Nanobody changes and their predicted effects at one face of a Planctomycetota molybdopterin synthase sulfur carrier subunit

Target, molybdopterin synthase sulfur carrier subunit (possibly one domain of a longer protein): MALLQFHVRLFARARDLAQTDTVCVPVDRAASDGTVTIGELKAALAEQVPALAPLMRNLLFAVGTDYADDSAAVRPTDEIACFPPVSGG
Starting nanobody, the first incumbent: QVQLQESGGGLVQAGGSLRLSCTYSGQSFIPLAVGWFRQAPGKERETVATIDLRGGSTQYADAVKGRFTISRDNAKDTVYLEMNSLKPEDTAVYYCASLYRRGGEWRPLNWGQGTQVTVSS

Predicted starting complex, target first:
Amino acid sequence: MALLQFHVRLFARARDLAQTDTVCVPVDRAASDGTVTIGELKAALAEQVPALAPLMRNLLFAVGTDYADDSAAVRPTDEIACFPPVSGG
Amino acid sequence: QVQLQESGGGLVQAGGSLRLSCTYSGQSFIPLAVGWFRQAPGKERETVATIDLRGGSTQYADAVKGRFTISRDNAKDTVYLEMNSLKPEDTAVYYCASLYRRGGEWRPLNWGQGTQVTVSS
């Protein structure tokens, strides 16, 4: 059972806290179609980069050009971005 | 995914020194950490040393503390293992691997193919 490797680009404060702008996030519990949810990915990302854990519930994710909530499914080939919210919302 | 290649292995007399290199490559990312592992004949593969590529923090197996130094050159995408005061019991195939966190510990993710180090008495 191979680990799926997701690549998450980090922006703004998330990038600064992680001290890197890209993180490889391995997951060993994908759905049968090779996807995980953003919620599962958030938990796995926090394990890779503990500095993000206190902010994680406030971080936003995008898949391609679209914002994604925690229930959204993602594949390892997707372009995934992670960033803090912009004020004014 | 990330690919790793070791070099620098060889035959050396006890008390001697050797430097191993691990060059990693991959599409648009750098591993969080890299580790050196070794496997002697008839034994299980064991952790030798790890380095966090962001902050540079290191960990060493007790058997190599004071003799081996892991270091990084992020500009060259390379991690080194400087091995001094080598003993015959250091004889093994040495592997580098990219690392990920699981349960608060580093675990290997992607492996290199290994380089033989032989220390003669």

Residues were numbered sequentially along each chain, not by an antibody scheme. Proteins of this family carry the sulfur used to build the molybdenum cofactor. All structures and all effects on binding were computed, taken from a structure prediction model's assessment of the interface; nothing was measured, and whether any design really binds is unknown.

In the starting model, CDR3 supplied most of the interface. Tyr100 and Leu109 packed against the target's Leu3 and Pro26, Leu109 also reached target Gln5, and Asn110 hydrogen-bonded to Gln5. Arg102 formed salt bridges with target Asp28 and Glu47, while Arg101 and Gly103 made backbone hydrogen bonds to Gln48 and Glu47 respectively. From CDR1, Phe29 lay on target His7, Thr22 and Cys24, and Leu32 on Gln48. In CDR2, the Arg54 side chain hydrogen-bonded to the backbone of target Ala18. Framework residue Gln1 packed on target Gln5.

The first mutant was Ser28→Lys/Gly103→Phe. Ser28, in CDR1, had only a marginal contact with target Thr22, and Gly103 held Glu47 through its backbone. Predicted binding was essentially unchanged, and the incumbent stayed. Lys28 remained marginal, and Phe103 kept the backbone hydrogen bond, which may be why the larger side chain cost nothing.

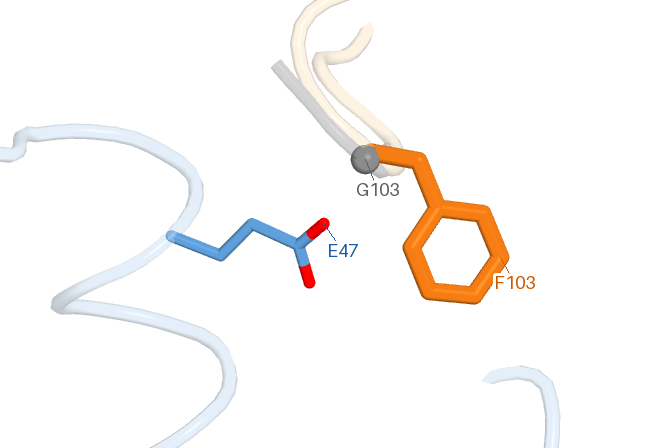
Close-up of Gly103→Phe, with the old side chain in gray, the new one in orange and the target's Glu47 in blue. In every panel, a dashed line is a polar contact in that particular model; the discussion ignores those that don't recur across predictions.

The next mutant, Ser28→Gly/Arg101→Glu, again altered the marginal Ser28, together with Arg101, which packed on target Gln48 and hydrogen-bonded to it through its backbone. It was predicted to diminish binding severely, and was not carried forward. The model gave no trustworthy placement for the new residues. A negative charge near the target's Glu47 was probably unwelcome, though the two changes were not separated.

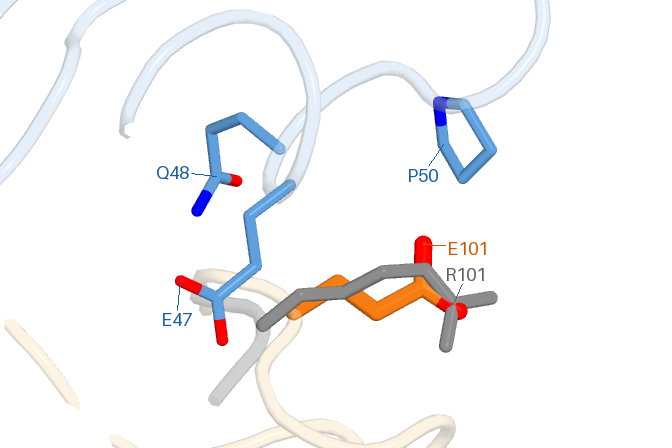
Close-up of Arg101→Glu, with the target's Glu47, Gln48 and Pro50.

Ser28→Phe/Leu109→Val followed. Leu109 packed on target Leu3, Gln5 and Pro26. Affinity was expected to be greatly reduced, so the incumbent was kept. No reliable pose emerged from which to read new contacts. Valine is shorter than leucine and may have filled this apolar patch less well, but the bulky Phe28 could also have contributed.

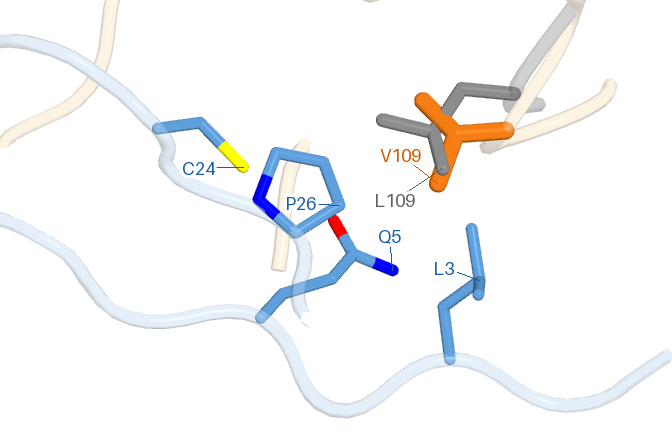
Close-up of Leu109→Val, with the target's Leu3, Gln5, Cys24 and Pro26.

In Phe29→Tyr/Tyr100→Phe, two aromatic residues were exchanged for close relatives. Phe29 covered target His7, Thr22 and Cys24; Tyr100 covered Leu3 and Pro26. Predicted binding was stronger, and this mutant became the incumbent. Both new rings kept their predecessors' contacts, although Leu109 no longer touched Leu3. Phe100, lacking a hydroxyl, may have suited its apolar neighbors better, but the contacts did not show which change helped.

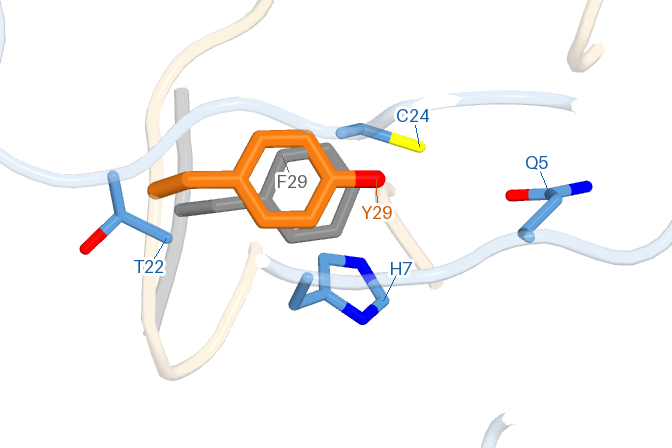
Close-up of Phe29→Tyr, with the target's Gln5, His7, Thr22 and Cys24.

Ile30→Ala/Gly55→Phe changed one residue in CDR1 and one in CDR2, neither of which had a steady contact with the target. The mutant was predicted to boost binding and replaced the incumbent. Ala30 still touched nothing consistently, whereas Phe55 now packed on target Gln19. That added surface is a plausible source of the gain, though Ala30 was never tested separately.

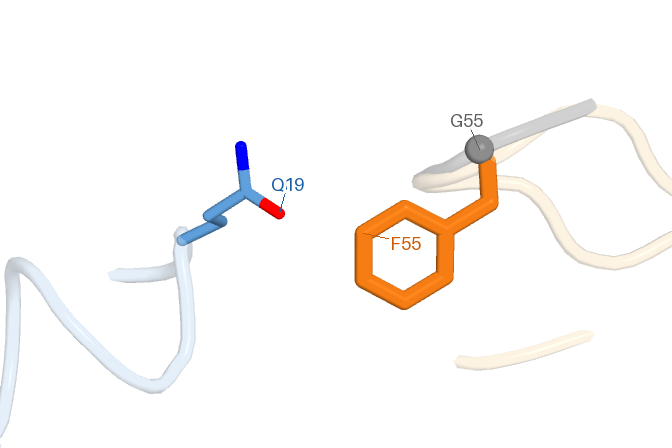
Close-up of Gly55→Phe, with the target's Gln19.

Phe100→Ser/Asn110→Leu altered two CDR3 residues: Phe100, packed on target Leu3 and Pro26, and Asn110, hydrogen-bonded to Gln5. Affinity was expected to fall steeply, and the incumbent stood. Ser100 retained only Pro26, and Leu110 merely grazed Gln5. The mutant thus lost both an aromatic surface and a polar bond, with no way to apportion the damage.

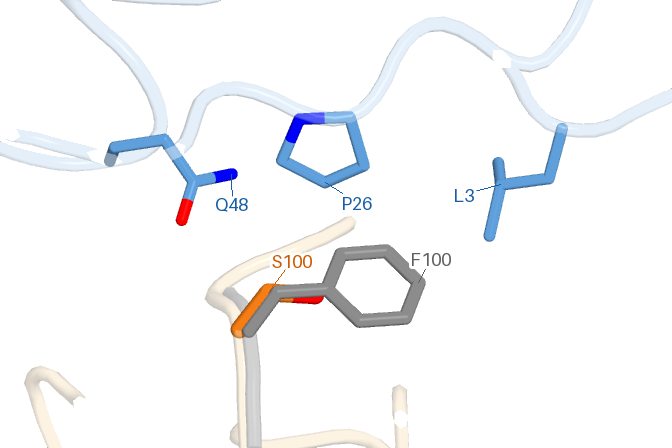
Close-up of Phe100→Ser, with the target's Leu3, Pro26 and Gln48.

Arg54→Gly/Phe100→Tyr removed the Arg54 side chain, which bonded to the backbone of target Ala18 and lay on Gln19, and restored the original tyrosine at position 100. Predicted binding was weaker, and the incumbent was retained. Gly54 had only a faint contact with Gln19. Tyr100 still covered Leu3 and Pro26, but Asn110 lost its hydrogen bond to Gln5. The missing arginine side chain probably accounted for some of the loss.

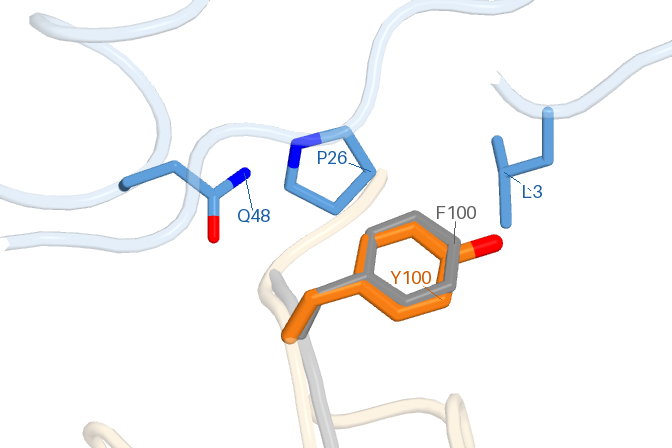
Close-up of Phe100→Tyr, with the target's Leu3, Pro26 and Gln48.

Tyr29→Val/Leu109→Thr affected two packing residues. In the incumbent, Tyr29 hydrogen-bonded to target His7 and packed on His7, Thr22 and Cys24, while Leu109 covered Leu3, Gln5 and Pro26. The mutant was predicted to diminish binding drastically and was set aside. Its pose was too uncertain to interpret. Valine has neither an aromatic ring nor a hydroxyl, and threonine is more polar than leucine; either could have hurt.

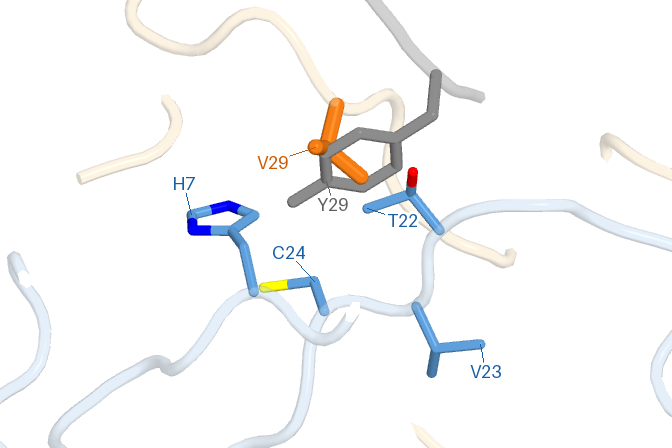
Close-up of Tyr29→Val, with the target's His7, Thr22, Val23 and Cys24.

Arg54→Gly/Arg101→Pro combined loss of the Arg54 side chain, with its Ala18 bond and Gln19 packing, with a change at Arg101, whose backbone bonded to target Gln48. Predicted binding was far weaker, leaving the incumbent in place. Again no dependable pose was obtained. Proline's ring restricts the backbone, which may not suit a position that binds through it.

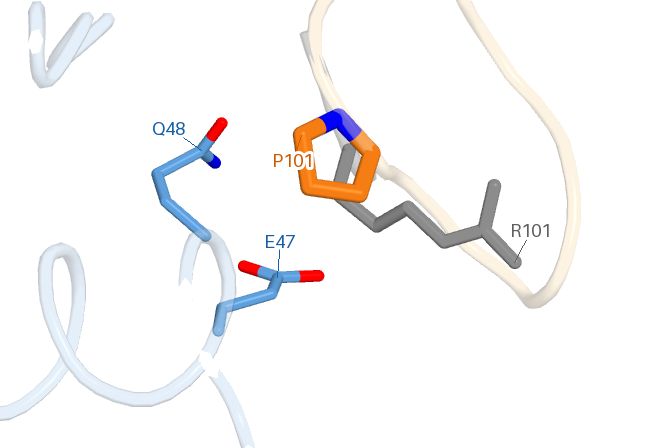
Arg101→Pro laid onto the earlier design's pose, with the target's Glu47 and Gln48.

Arg101→Ala/Gly103→Lys changed two neighbors that both used backbone hydrogen bonds, Arg101 to target Gln48 and Gly103 to Glu47. Affinity was expected to drop heavily, and the incumbent remained. Ala101 preserved both the bond and the packing on Gln48, but Lys103 kept only a slight contact with Glu47. Loss of the backbone bond at 103 is the likeliest visible cause; lysine's positive charge evidently did not compensate.

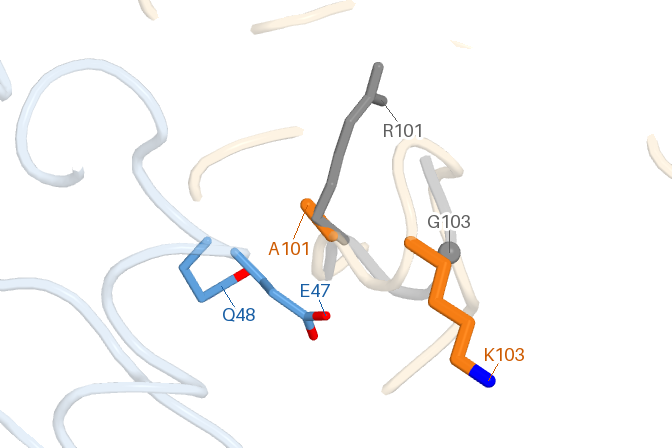
Close-up of Arg101→Ala and Gly103→Lys, with the target's Glu47 and Gln48.

Leu32→Phe/Gly103→Ala changed Leu32, a CDR1 residue packed on target Gln48, and again Gly103, bonded through its backbone to Glu47. The mutant was predicted to diminish binding by a wide margin and was not adopted. The model could not place it with confidence. Phenylalanine is bulkier than leucine and may not have fitted against Gln48, but the effect of Ala103 could not be excluded.

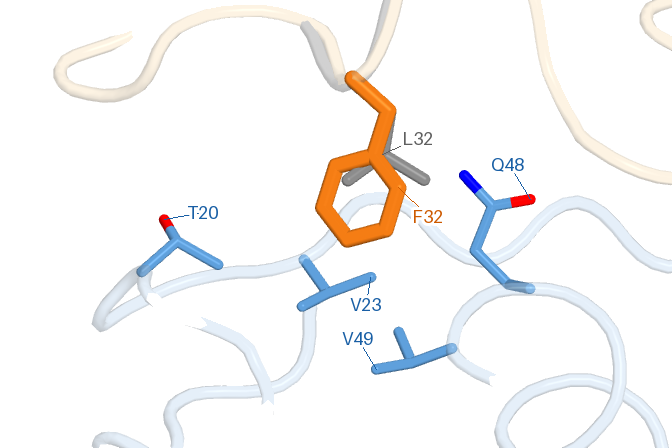
Close-up of Leu32→Phe, with the target's Thr20, Val23, Gln48 and Val49.

Arg54→Ile/Arg102→Ser replaced two arginines: Arg54, bonded to the backbone of target Ala18 and packed on Gln19, and Arg102, in salt bridges with Asp28 and Glu47. Affinity was expected to be reduced, and the incumbent was kept. Ile54 still packed on Gln19 but lost the hydrogen bond, and Ser102 had little more than a brush with Glu47. Uncharged serine cannot form a salt bridge, which probably contributed.

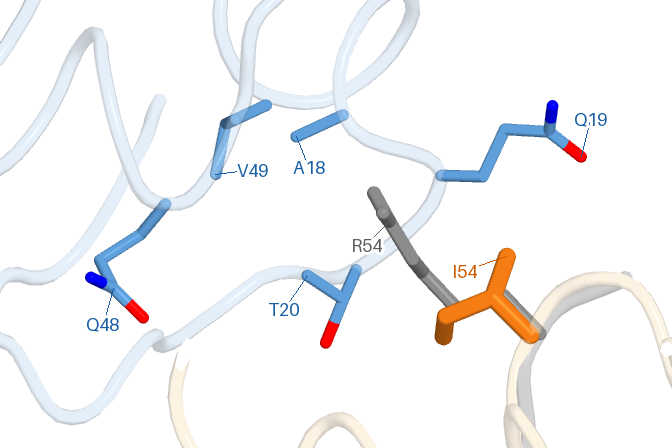
Close-up of Arg54→Ile, with the target's Ala18, Gln19, Thr20, Gln48 and Val49.

Tyr29→Phe/Arg54→Gly removed the hydroxyl of Tyr29, which bonded to target His7 and packed on His7, Thr22 and Cys24, along with the Arg54 side chain and its contacts to Ala18 and Gln19. Predicted binding was much weaker, and the change was not kept. Phe29 still covered His7 and Thr22 but not Cys24, and Gly54 scarcely met Gln19. Both side-chain hydrogen bonds had gone, a likely but shared cause.

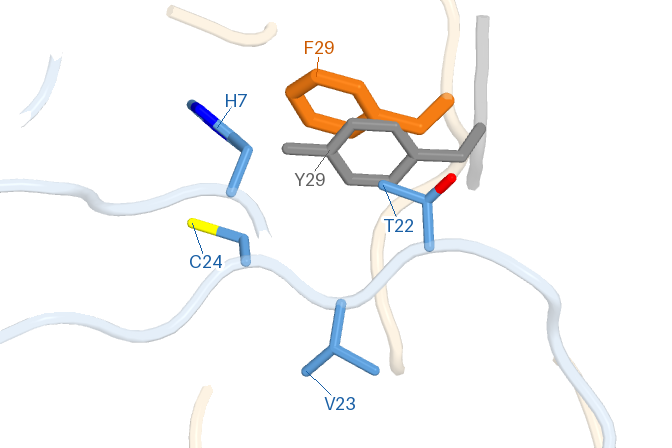
Close-up of Tyr29→Phe, with the target's His7, Thr22, Val23 and Cys24.

Phe55→Tyr/Leu109→Ser altered Phe55, packed on target Gln19, and Leu109, packed on Leu3, Gln5 and Pro26. The mutant was predicted to diminish binding very strongly, and the incumbent held. No firm pose was available. Serine is small and polar, a poor substitute for leucine beside Leu3 and Pro26, so it may have been the more harmful change, although this was not isolated.

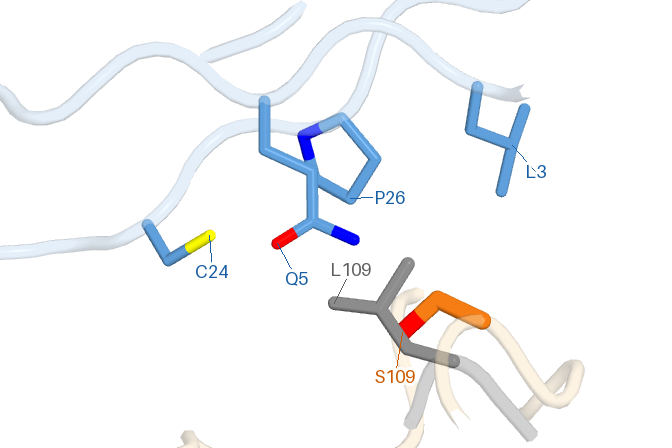
Close-up of Leu109→Ser, with the target's Leu3, Gln5, Cys24 and Pro26.

Arg101→Leu/Gly103→Arg returned to the two backbone-bonding residues, Arg101 on target Gln48 and Gly103 on Glu47. The mutant was predicted to boost binding and became the incumbent. Leu101 kept the backbone bond and the packing on Gln48, and Arg103 kept the backbone bond to Glu47. Since these contacts were the same in kind as before, they did not explain the gain.

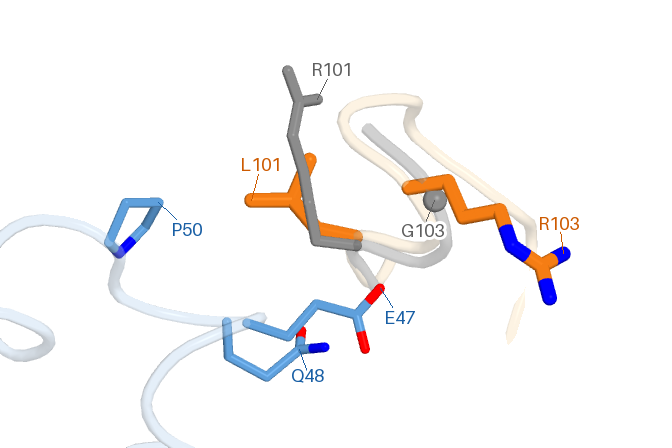
Close-up of Arg101→Leu and Gly103→Arg, with the target's Glu47, Gln48 and Pro50.

Arg54→Trp/Arg103→Asn changed Arg54, which bonded to the backbone of target Ala18 and now packed on both Gln19 and Thr20, and Arg103, bonded through its backbone to Glu47. Affinity was expected to decline sharply, and the incumbent was unchanged. The new contacts could not be read from an unreliable pose. Tryptophan is a bulky, uncharged replacement for arginine and may not have fitted there.

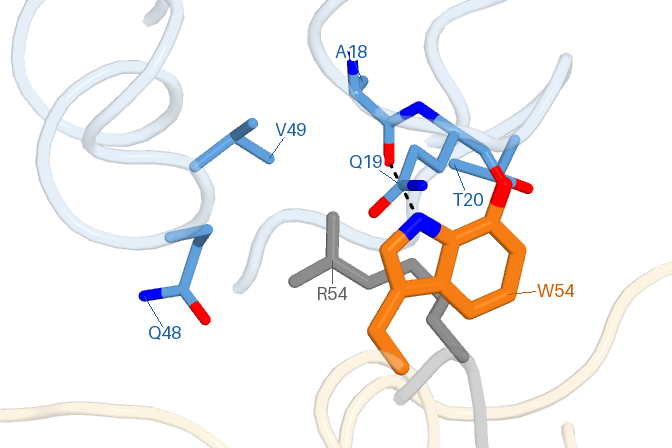
Close-up of Arg54→Trp, with the target's Ala18, Gln19, Thr20, Gln48 and Val49.

The best design overall was therefore the Arg101→Leu/Gly103→Arg mutant, which also carried Phe29→Tyr, Ile30→Ala, Gly55→Phe and Tyr100→Phe.

Final nanobody: QVQLQESGGGLVQAGGSLRLSCTYSGQSYAPLAVGWFRQAPGKERETVATIDLRFGSTQYADAVKGRFTISRDNAKDTVYLEMNSLKPEDTAVYYCASLFLRRGEWRPLNWGQGTQVTVSS

Its predicted binding was far stronger than that of the starting nanobody, and its modelled interface was confident. Tyr29 bonded to target His7 and also reached Val23, Phe55 covered Gln19, and Arg102 now paired with Asp28 alone.

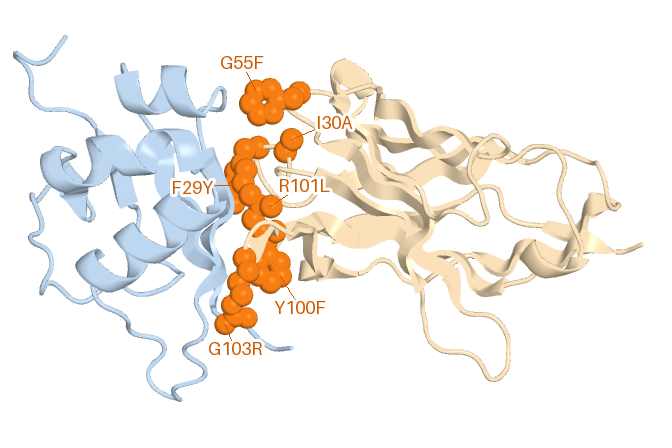
The whole final complex, with the target in pale blue, the binder in pale orange and the side chains that differ from the start as orange spheres.

Taken together, the predictions favored a binder that meets the target's Leu3 and Pro26 with apolar side chains. Leucine was the best residue found at 109; Val, Thr and Ser each appeared in a mutant with a large loss, though always beside another change. Position 100 called for an aromatic ring, with Phe apparently preferable to Tyr, while Ser was best avoided. At 29, an aromatic residue suited His7 and Thr22, and tyrosine added a hydrogen bond to His7. Arginine at 54 looked important for reaching the backbone of Ala18: Gly, Ile and Trp all occurred in weaker mutants. Phe55 offered useful cover for Gln19; Tyr there was not fairly tested.

Positions 101 and 103 appeared to depend on their backbone bonds to Gln48 and Glu47. Leu was favored at 101, Glu and Pro were best avoided, and Ala was unresolved. At 103, Arg was favored and Gly or Phe was acceptable, whereas Lys, Ala and Asn accompanied large losses. An arginine at 102 matched the acidic Asp28, and Leu32 and Asn110 were best left alone, although their replacements were tested only in combination. Positions 28 and 30 made little contact and offered no clear lesson.